Designing a minibinder against a bacterial NMD3 family protein

The target was a bacterial NMD3 family protein with this sequence: MNGDTGKNHSRLDKMIQEHRNDPYFMRAKYSQPAVCRECGVVFDGGIFQWMKNPPEEAELMTCPACSRIKEDYTGGMITLEGDFLQEHWEDIRNLIENVEKREVARRPLERIMEIRKEDDGSVIIRTTYEHLARGIADAIHRAHKGDLDIKYPSEDKYVLAHWRRDR

The starting binder had this sequence: NDDEYLILDRKKDGPISYIELVAEAMSREERVEYYKSLIKIAKRVGDEEMLERVEELYRRFLSQ

The two are predicted to dock like this:
């Protein structure tokens, strides 16, 4: 009973738990170190990280974020609308881009996939994972107030955020 | 009208935009070593598609 090397078992369980809900990670068996052939992110030490000097011995892979982008697999969606949005779009756009820049530096798989302006003046933002979408929605609400509604419509770590401000 | 619709589309811009975004936070000397490292890896593995993309990014960077 006590002869098992719990360190090895615990380390594998930890890696699985950190990416357990990501179908793109669970289907891929990433070598370590590995570099994404699309975006250059490094998988090493059980995490995806940016390195200034990617290891020369690294294998190549396609990271879960690049796979999601290619396949339009969305983890979060934010809808922005209202008269204030239209009058202040450039400030709000700058905020959105700045939030992604800060978050992608420390969470490399969290990416904006698309920002689209609709005919009615609303703006749709899609992200690879839910955390960034929540972060953008919260940042907009913190900076500009308005009405924010956030829903998790399923157990799949998918978020729908809706923000509106007219006046 | 289509241009006004899409403010950002990472599918069309491709993963290349993230290599440049990450490199933006580096010094010029760090960018040189970063691109060289990616080129070395692509050559060692024999991934001609990656090599071609990263070499193009490196050439554009050097021309700045």
């Amino acid at each position: 009973m006590n002869g098992d090397t719990g360190k090895n078992h615990s380390r594998l369980d930890k890696m699985i738990q950190e990416h357990r809900n990501d179908p793109y990670f669970m289907r891929a068996k990433y070598s370590q170190p590995a570099v994404c052939r699309e975006c250059g992110v490094v998988f090493d030490g059980g995490i995806f990280q940016w390195m200034k000097n990617p290891p020369e011995e690294a294998e190549l892979m396609t990271c879960p974020a690049c796979s999601r982008i290619k396949e339009d697999y969305t983890g979060g969606m934010i809808t922005l609308e209202g008269d204030f949005l239209q009058e202040h779009w450039e400030d709000i756009r700058n905020l959105i881009e700045n939030v992604e820049k800060r978050e992608v530096a420390r969470r490399p798989l969290e990416r904006i996939m698309e920002i689209r302006k609709e005919d009615d003046g609303s703006v749709i933002i899609r992200t690879t994972y839910e955390h960034l979408a929540r972060g953008i929605a919260d940042a907009i609400h913190r900076a500009h107030k308005g009405d924010l509604d956030i829903k998790y419509p399923s157990e799949d770590k998918y978020v729908l955020a809706h923000w509106r401000r007219d006046r | 009208n289509d241009d006004e619709y899409l403010i950002l589309d990472r599918k069309k811009d491709g993963p290349i935009s993230y290599i440049e975004l990450v490199a933006e936070a580096m010094s010029r000397e760090e960018r040189v070593e970063y691109y060289k490292s990616l080129i070395k890896i692509a050559k060692r593995v024999g991934d001609e598609e990656m090599l071609e993309r990263v070499e193009e990014l490196y050439r554009r960077f050097l021309s700045q």

All structures and binding effects described here were predicted by computation, and none was measured in a laboratory.

The first step put tyrosine in place of the binder's Ile41 and tryptophan in place of Met50. Ile41 had rested against target Pro54, Glu56 and Leu60, and Met50 against target Arg37 and Leu60. Applied to this binder, the pair was predicted to be highly detrimental to binding. Both rings found contacts, including hydrogen bonds to the target backbone, but binder Leu38, Arg44 and Asp47 lost packing. The added bulk probably displaced these neighbors, and the starting design remained the parent sequence.

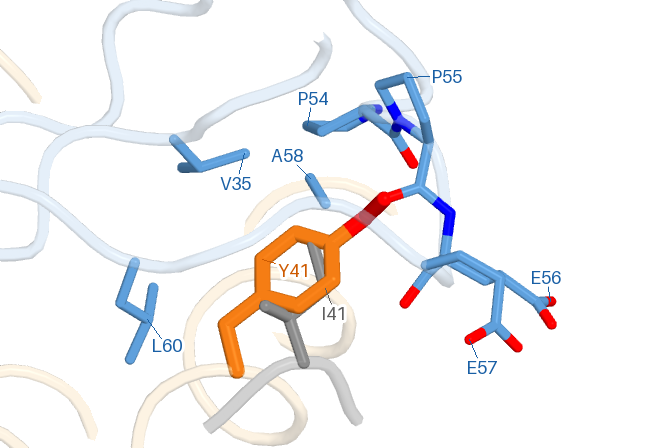
Tyrosine in place of Ile41 near target Pro54, Glu56 and Leu60, with the old side chain gray, the new one orange and target residues blue. Throughout, dashed lines are the polar contacts of just the one model drawn; the text goes by what most predictions agree on, which may be fewer bonds.

The second step put leucine in place of Asp47, which had formed a salt bridge with target Arg37 and touched Leu60. According to the structural model, this greatly decreased binding. Leucine lay against both target residues but could not pair with the charge, and binder Ile41 and Met50 lost contact with target Leu60. The salt bridge may have held this whole region in position.

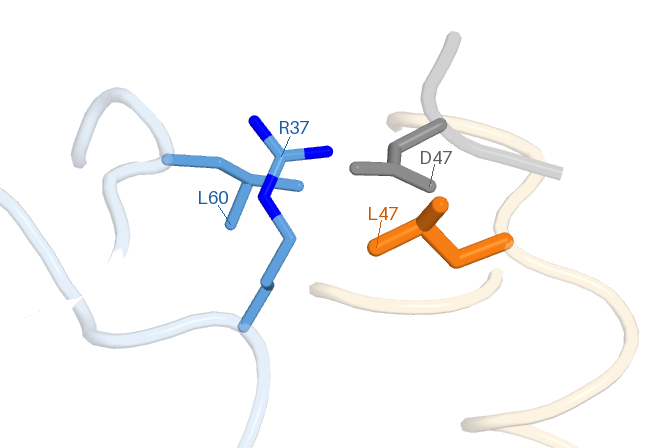
Leucine in place of Asp47, beside target Arg37 and Leu60.

In the third step, arginine went in place of Leu8, a strand residue lying against target Ile112 and Ile115. The binder's predicted grip stayed about as it was. Arginine preserved that packing and the backbone hydrogen bond to target Ile115, and added a salt bridge to target Glu100. Its long hydrocarbon stem apparently stood in for leucine, but the mutation was not kept.

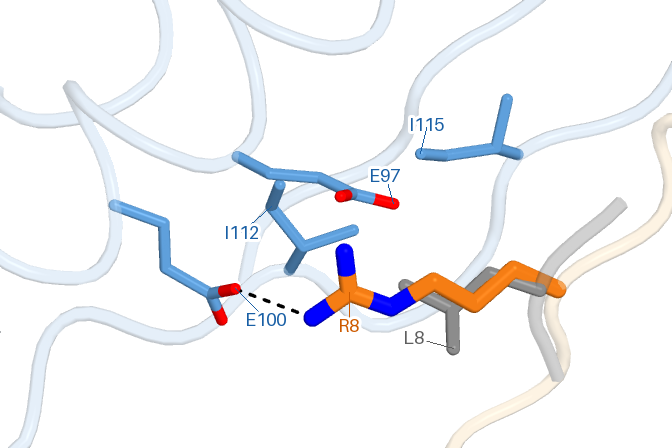
Arginine in place of Leu8, with target Glu97, Glu100, Ile112 and Ile115.

The fourth step put leucine in place of Glu24, the salt-bridge partner of target Lys101. This mutation was predicted to be neutral for binding and was set aside. Leucine found no lasting contact, which suggests that the bridge had contributed little, as is common for charge pairs exposed to water.

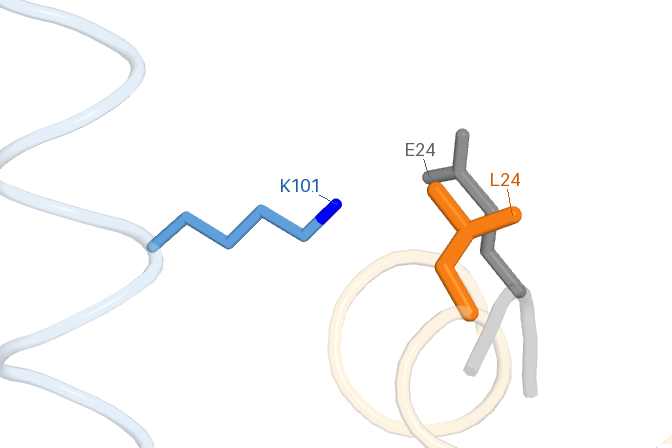
Leucine in place of Glu24, near target Lys101.

The fifth step put aspartate in place of Ile41, amid target Pro54, Glu56 and Leu60. In the model, binding decreased. Aspartate only grazed those residues. A short, charged side chain probably suited neither the nonpolar patch nor the negative charge of target Glu56.

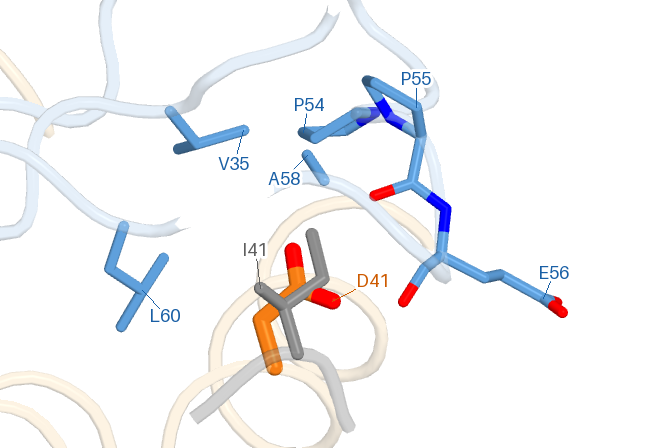
Aspartate in place of Ile41, near target Val35, Pro54, Glu56 and Leu60.

The sixth step altered the binder with isoleucine in place of Asp47 and aspartate in place of Glu49. Both original residues had paired with target Arg37. The predicted grip loosened. Isoleucine touched target Arg37 and Leu60, while the new aspartate had no stable partner. As in the second step, nonpolar contact at position 47 seemed a poor substitute for charge, though here the two mutations could not be separated.

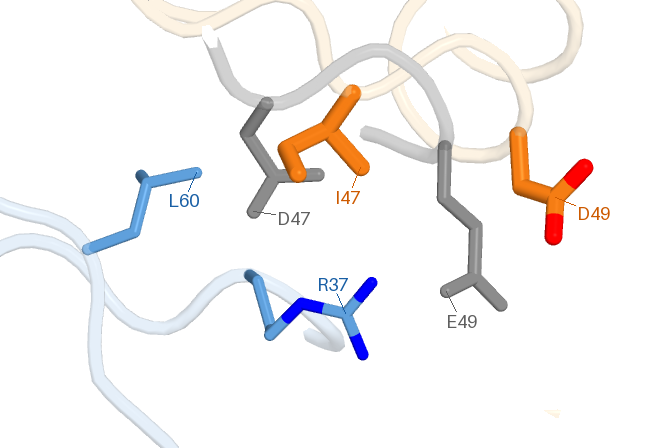
Isoleucine in place of Asp47 and aspartate in place of Glu49, with target Arg37 and Leu60.

The seventh step put arginine in place of Lys40 and aspartate in place of Arg44. Lys40 had paired with target Glu56, and Arg44 had hydrogen-bonded to the target backbone at Glu56, Glu57 and Ala58. Together, the mutations were predicted to be detrimental. Arg40 kept the salt bridge, but Asp44 hardly reached the target. The likelier cause was the loss of those hydrogen bonds, which aspartate's charged side chain cannot donate.

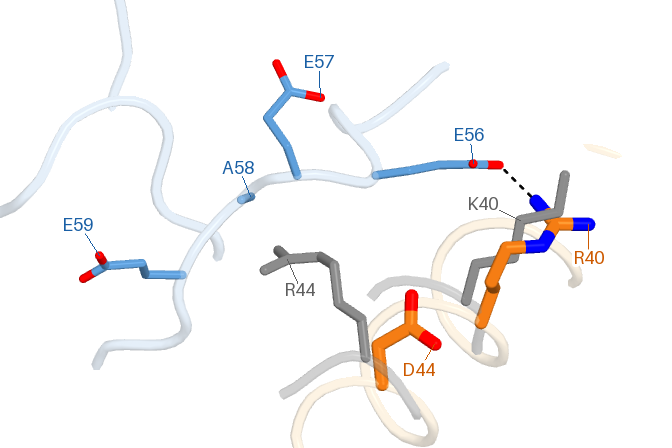
Aspartate in place of Arg44 and arginine in place of Lys40, beside target Glu56 through Glu59.

The eighth step put glutamate in place of Pro15 and leucine in place of Tyr18. Pro15 had touched target Glu38, Cys39 and Cys66, while Tyr18 had hydrogen-bonded to target Glu100 and leaned on Val104 and Arg111. Modelled binding was essentially unaffected, and the parent sequence stood. Glu15 retained only target Glu38, whereas Leu18 lost the hydrogen bond but added target Trp50. The new packing may have offset the losses.

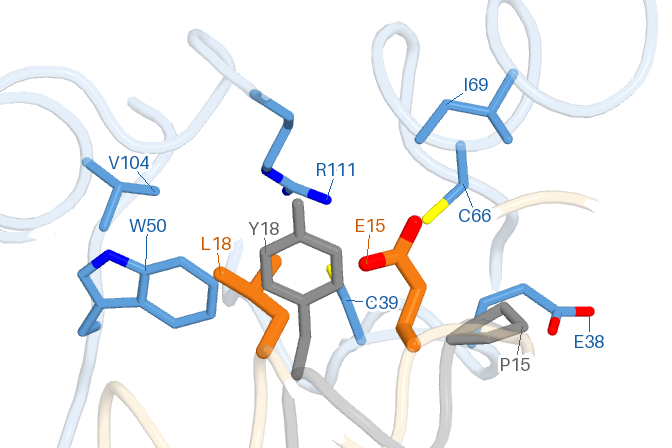
Leucine in place of Tyr18 and glutamate in place of Pro15, near target Glu38, Cys39, Trp50, Val104 and Arg111.

The ninth step put asparagine in place of Tyr5, whose backbone had bonded to that of target Lys117, and methionine in place of Ala25, which had lacked any lasting contact. The predicted grip tightened, and both mutations entered the parent sequence. Asn5 lay against target Lys117, and Met25 reached target Ala105. Covering more nonpolar surface with methionine was a plausible reason, although neither mutation was tried alone.

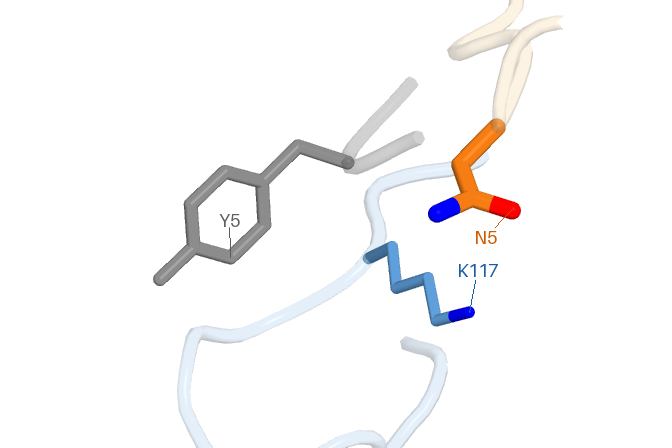
Asparagine in place of Tyr5 beside target Lys117, with the old binder laid onto the new pose.

The tenth step put phenylalanine in place of Leu8 and asparagine in place of Ser37. Leu8 had contacted target Ile112 and Ile115, and Ser37 target Pro54. The pair was predicted to harm binding. Asn37 added a hydrogen bond to target Asn53, but Phe8 only brushed the target and lost the backbone bond to its Ile115. The ring may have disturbed the pairing of the two strands.

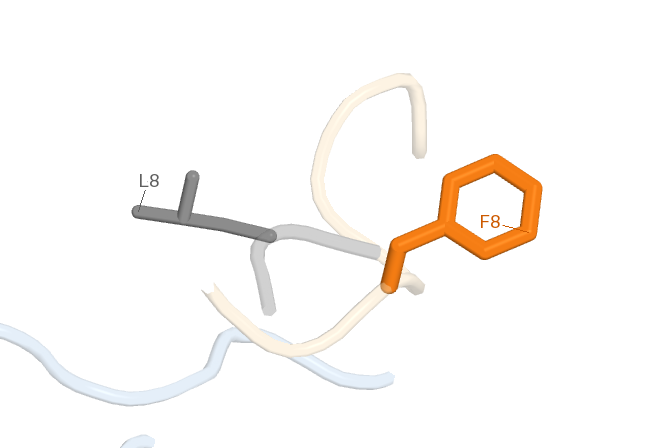
Phenylalanine in place of Leu8, with the old binder laid onto the new pose and no target residue close enough to draw.

The eleventh step combined phenylalanine in place of Leu8, beside the same two target isoleucines, with phenylalanine in place of Tyr34, which had rested on target Lys52 and Pro54. According to the model, binding decreased. This time Phe8 kept its packing and backbone bond, and Phe34 kept both partners, although binder Pro15 slipped off target Cys39 and Cys66. The local contacts did not explain the decline, but Phe8 was common to both steps.

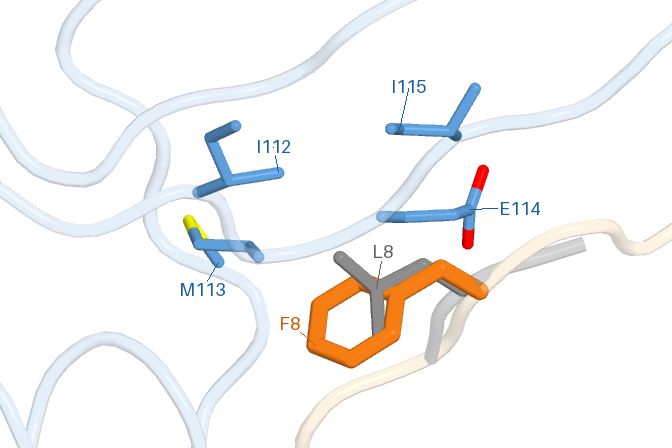
Phenylalanine in place of Leu8, with target Ile112 through Ile115.

The twelfth step put isoleucine in place of Tyr18 and methionine in place of Leu21. In this parent sequence, Tyr18 had contacted target Glu100, Val104, Arg111 and Ile112, and Leu21 only Lys101. The computed grip tightened, and both mutations were carried forward. Ile18 settled against target Cys39, Trp50 and Arg111, while Met21 spread across target Glu100, Lys101 and Val104. Together they seemed to cover enough surface to outweigh tyrosine's lost hydrogen bonds.

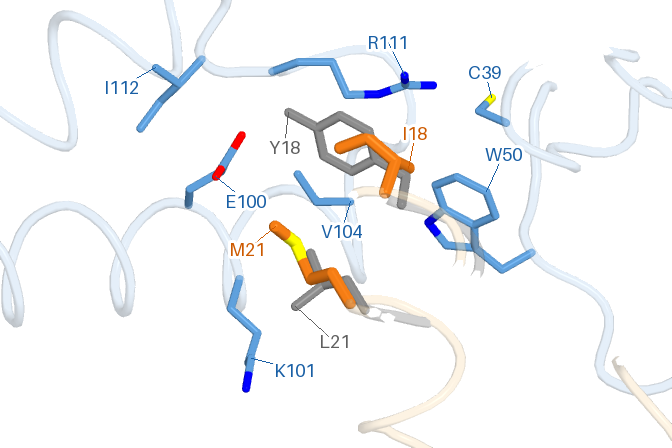
Isoleucine in place of Tyr18 and methionine in place of Leu21, near target Cys39, Trp50, Glu100, Lys101, Val104 and Arg111.

The thirteenth step put tryptophan in place of Ile18, which had touched target Cys39, Trp50 and Arg111, and serine in place of Leu38, which had touched target Pro54. This was predicted to be highly detrimental. Trp18 missed target Trp50, Ser38 made no lasting contact, and binder Ile19, Met21 and Met25 each lost packing. An oversized ring, a gap left by serine, or both could have been responsible.

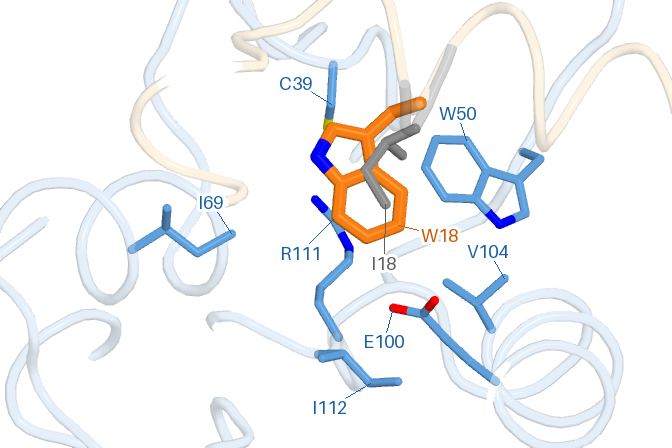
Tryptophan in place of Ile18, near target Cys39, Trp50, Val104 and Arg111.

The fourteenth step put lysine in place of Glu49, which had formed a salt bridge with target Arg37. According to the structural model, binding increased, and lysine joined the parent sequence. It made no stable contact itself, though binder Arg53 gained packing against target Glu38. The contacts did not clearly explain the gain, but this bridge to target Arg37 appeared dispensable, unlike the one from binder Asp47.

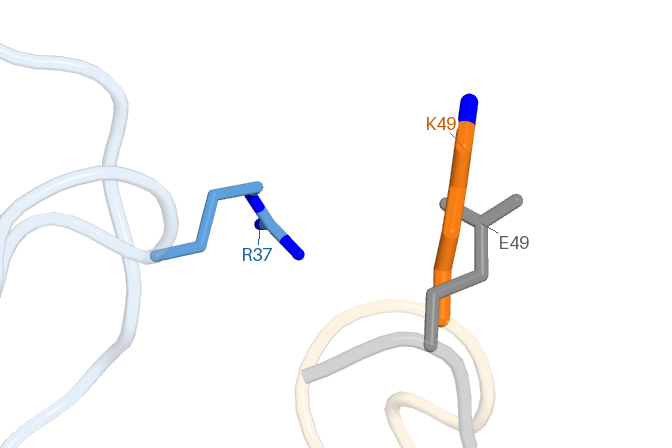
Lysine in place of Glu49, near target Arg37.

The fifteenth step put arginine in place of both Ile19, which had lain against target Cys39, and Lys40, the partner of target Glu56. The predicted grip loosened greatly. Both arginines kept those contacts, and Arg19 added hydrogen bonds to the target backbone, but binder Lys11, Met25 and Ile41 lost packing. Accommodating a long, charged residue at position 19 may have shifted the binder, although Arg40, also present in the seventh step, could have contributed.

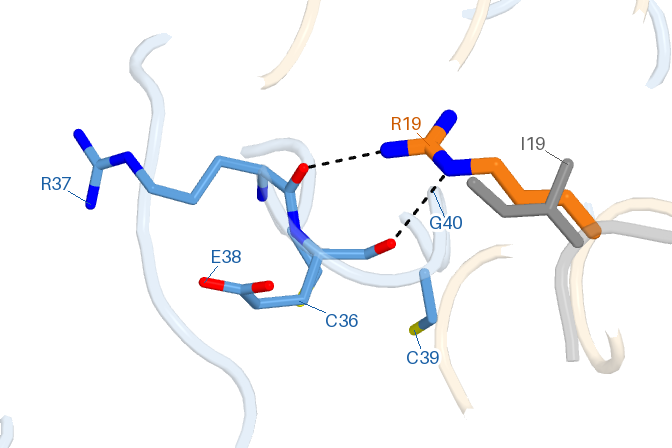
Arginine in place of Ile19, beside target Cys36 through Gly40.

The sixteenth step put leucine in place of Asp9, which had only grazed target Met113, and glycine in place of Met21, which had covered target Glu100, Lys101 and Val104. The combination was predicted to be very harmful to binding. Neither new residue held a contact, and binder Ile7 came away from target Trp89 and Arg93. Glycine was the likelier cause, since it removed the methionine packing and tends to destabilize helices.

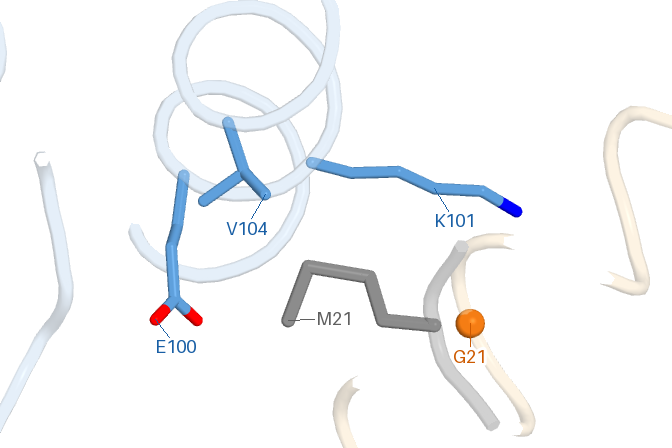
Glycine in place of Met21, with target Glu100, Lys101 and Val104.

The seventeenth step put leucine in place of Ile41, the neighbor of target Pro54, Glu56 and Leu60. The model showed about the same binding, so isoleucine stayed. Leucine touched target Val35 and Glu56. Set beside the tyrosine and aspartate results, this suggested that moderate size and nonpolar character mattered more than the exact contacts.

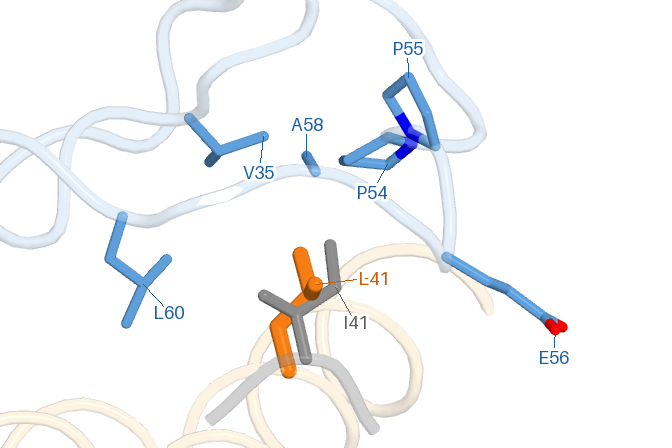
Leucine in place of Ile41, near target Val35, Pro54, Glu56 and Leu60.

The eighteenth step put tyrosine in place of Leu8, next to target Ile112 and Ile115, and isoleucine in place of Arg53, which had touched target Glu38 and bonded to its backbone. The predicted grip loosened. Tyr8 preserved the strand contacts, but Ile53 had no lasting partner, and binder Lys11 lost its salt bridge to target Asp72. Either the missing arginine or another ring at position 8 might have caused the decline.

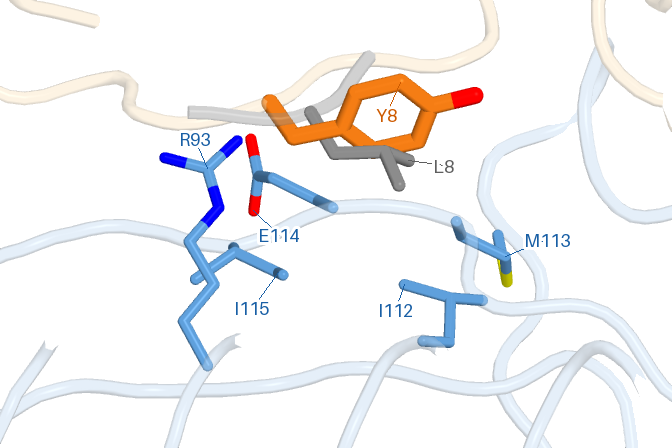
Tyrosine in place of Leu8, with target Arg93 and Ile112 through Ile115.

The best design came from the fourteenth step and carried Asn5, Ile18, Met21, Met25 and Lys49. It was predicted to bind far better than the starting binder, with a confidently modelled interface, and had this sequence: NDDENLILDRKKDGPISIIEMVAEMMSREERVEYYKSLIKIAKRVGDEKMLERVEELYRRFLSQ

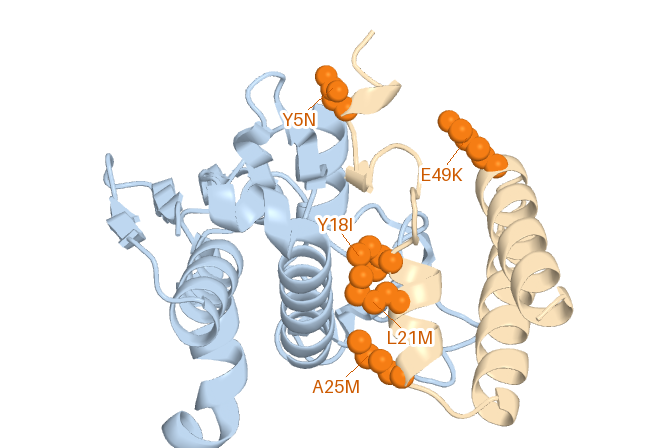
The whole final complex, with the target pale blue, the binder pale orange and side chains that differ from the start as orange spheres.

Taken together, the predictions favored a binder whose backbone at Ile7, Leu8 and Arg10 paired with target Ile115 and Met113, supported by salt bridges from binder Arg10 and Lys11 to target Glu100 and Asp72. Position 8 accepted leucine or arginine, while every design with an aromatic ring there fared worse. Along the first helix, they favored nonpolar side chains without rings: isoleucines at 18 and 19 by the target's Cys39 and Trp50 patch, and methionines at 21 and 25 against the target helix from Glu100 to Ala105.

Further along the binder, the predictions favored isoleucine or leucine at 41, arginine at 44 to bond with the target backbone, and aspartate at 47 to pair with target Arg37, with lysine preferred over glutamate at 49. The clearest things to avoid were aspartate at 41 and a nonpolar residue at 47. Paired mutations also argued, less directly, against large rings at 41 and 50, tryptophan at 18, arginine at 19 or 40, very small residues at 21 and 38, and the removal of Arg53.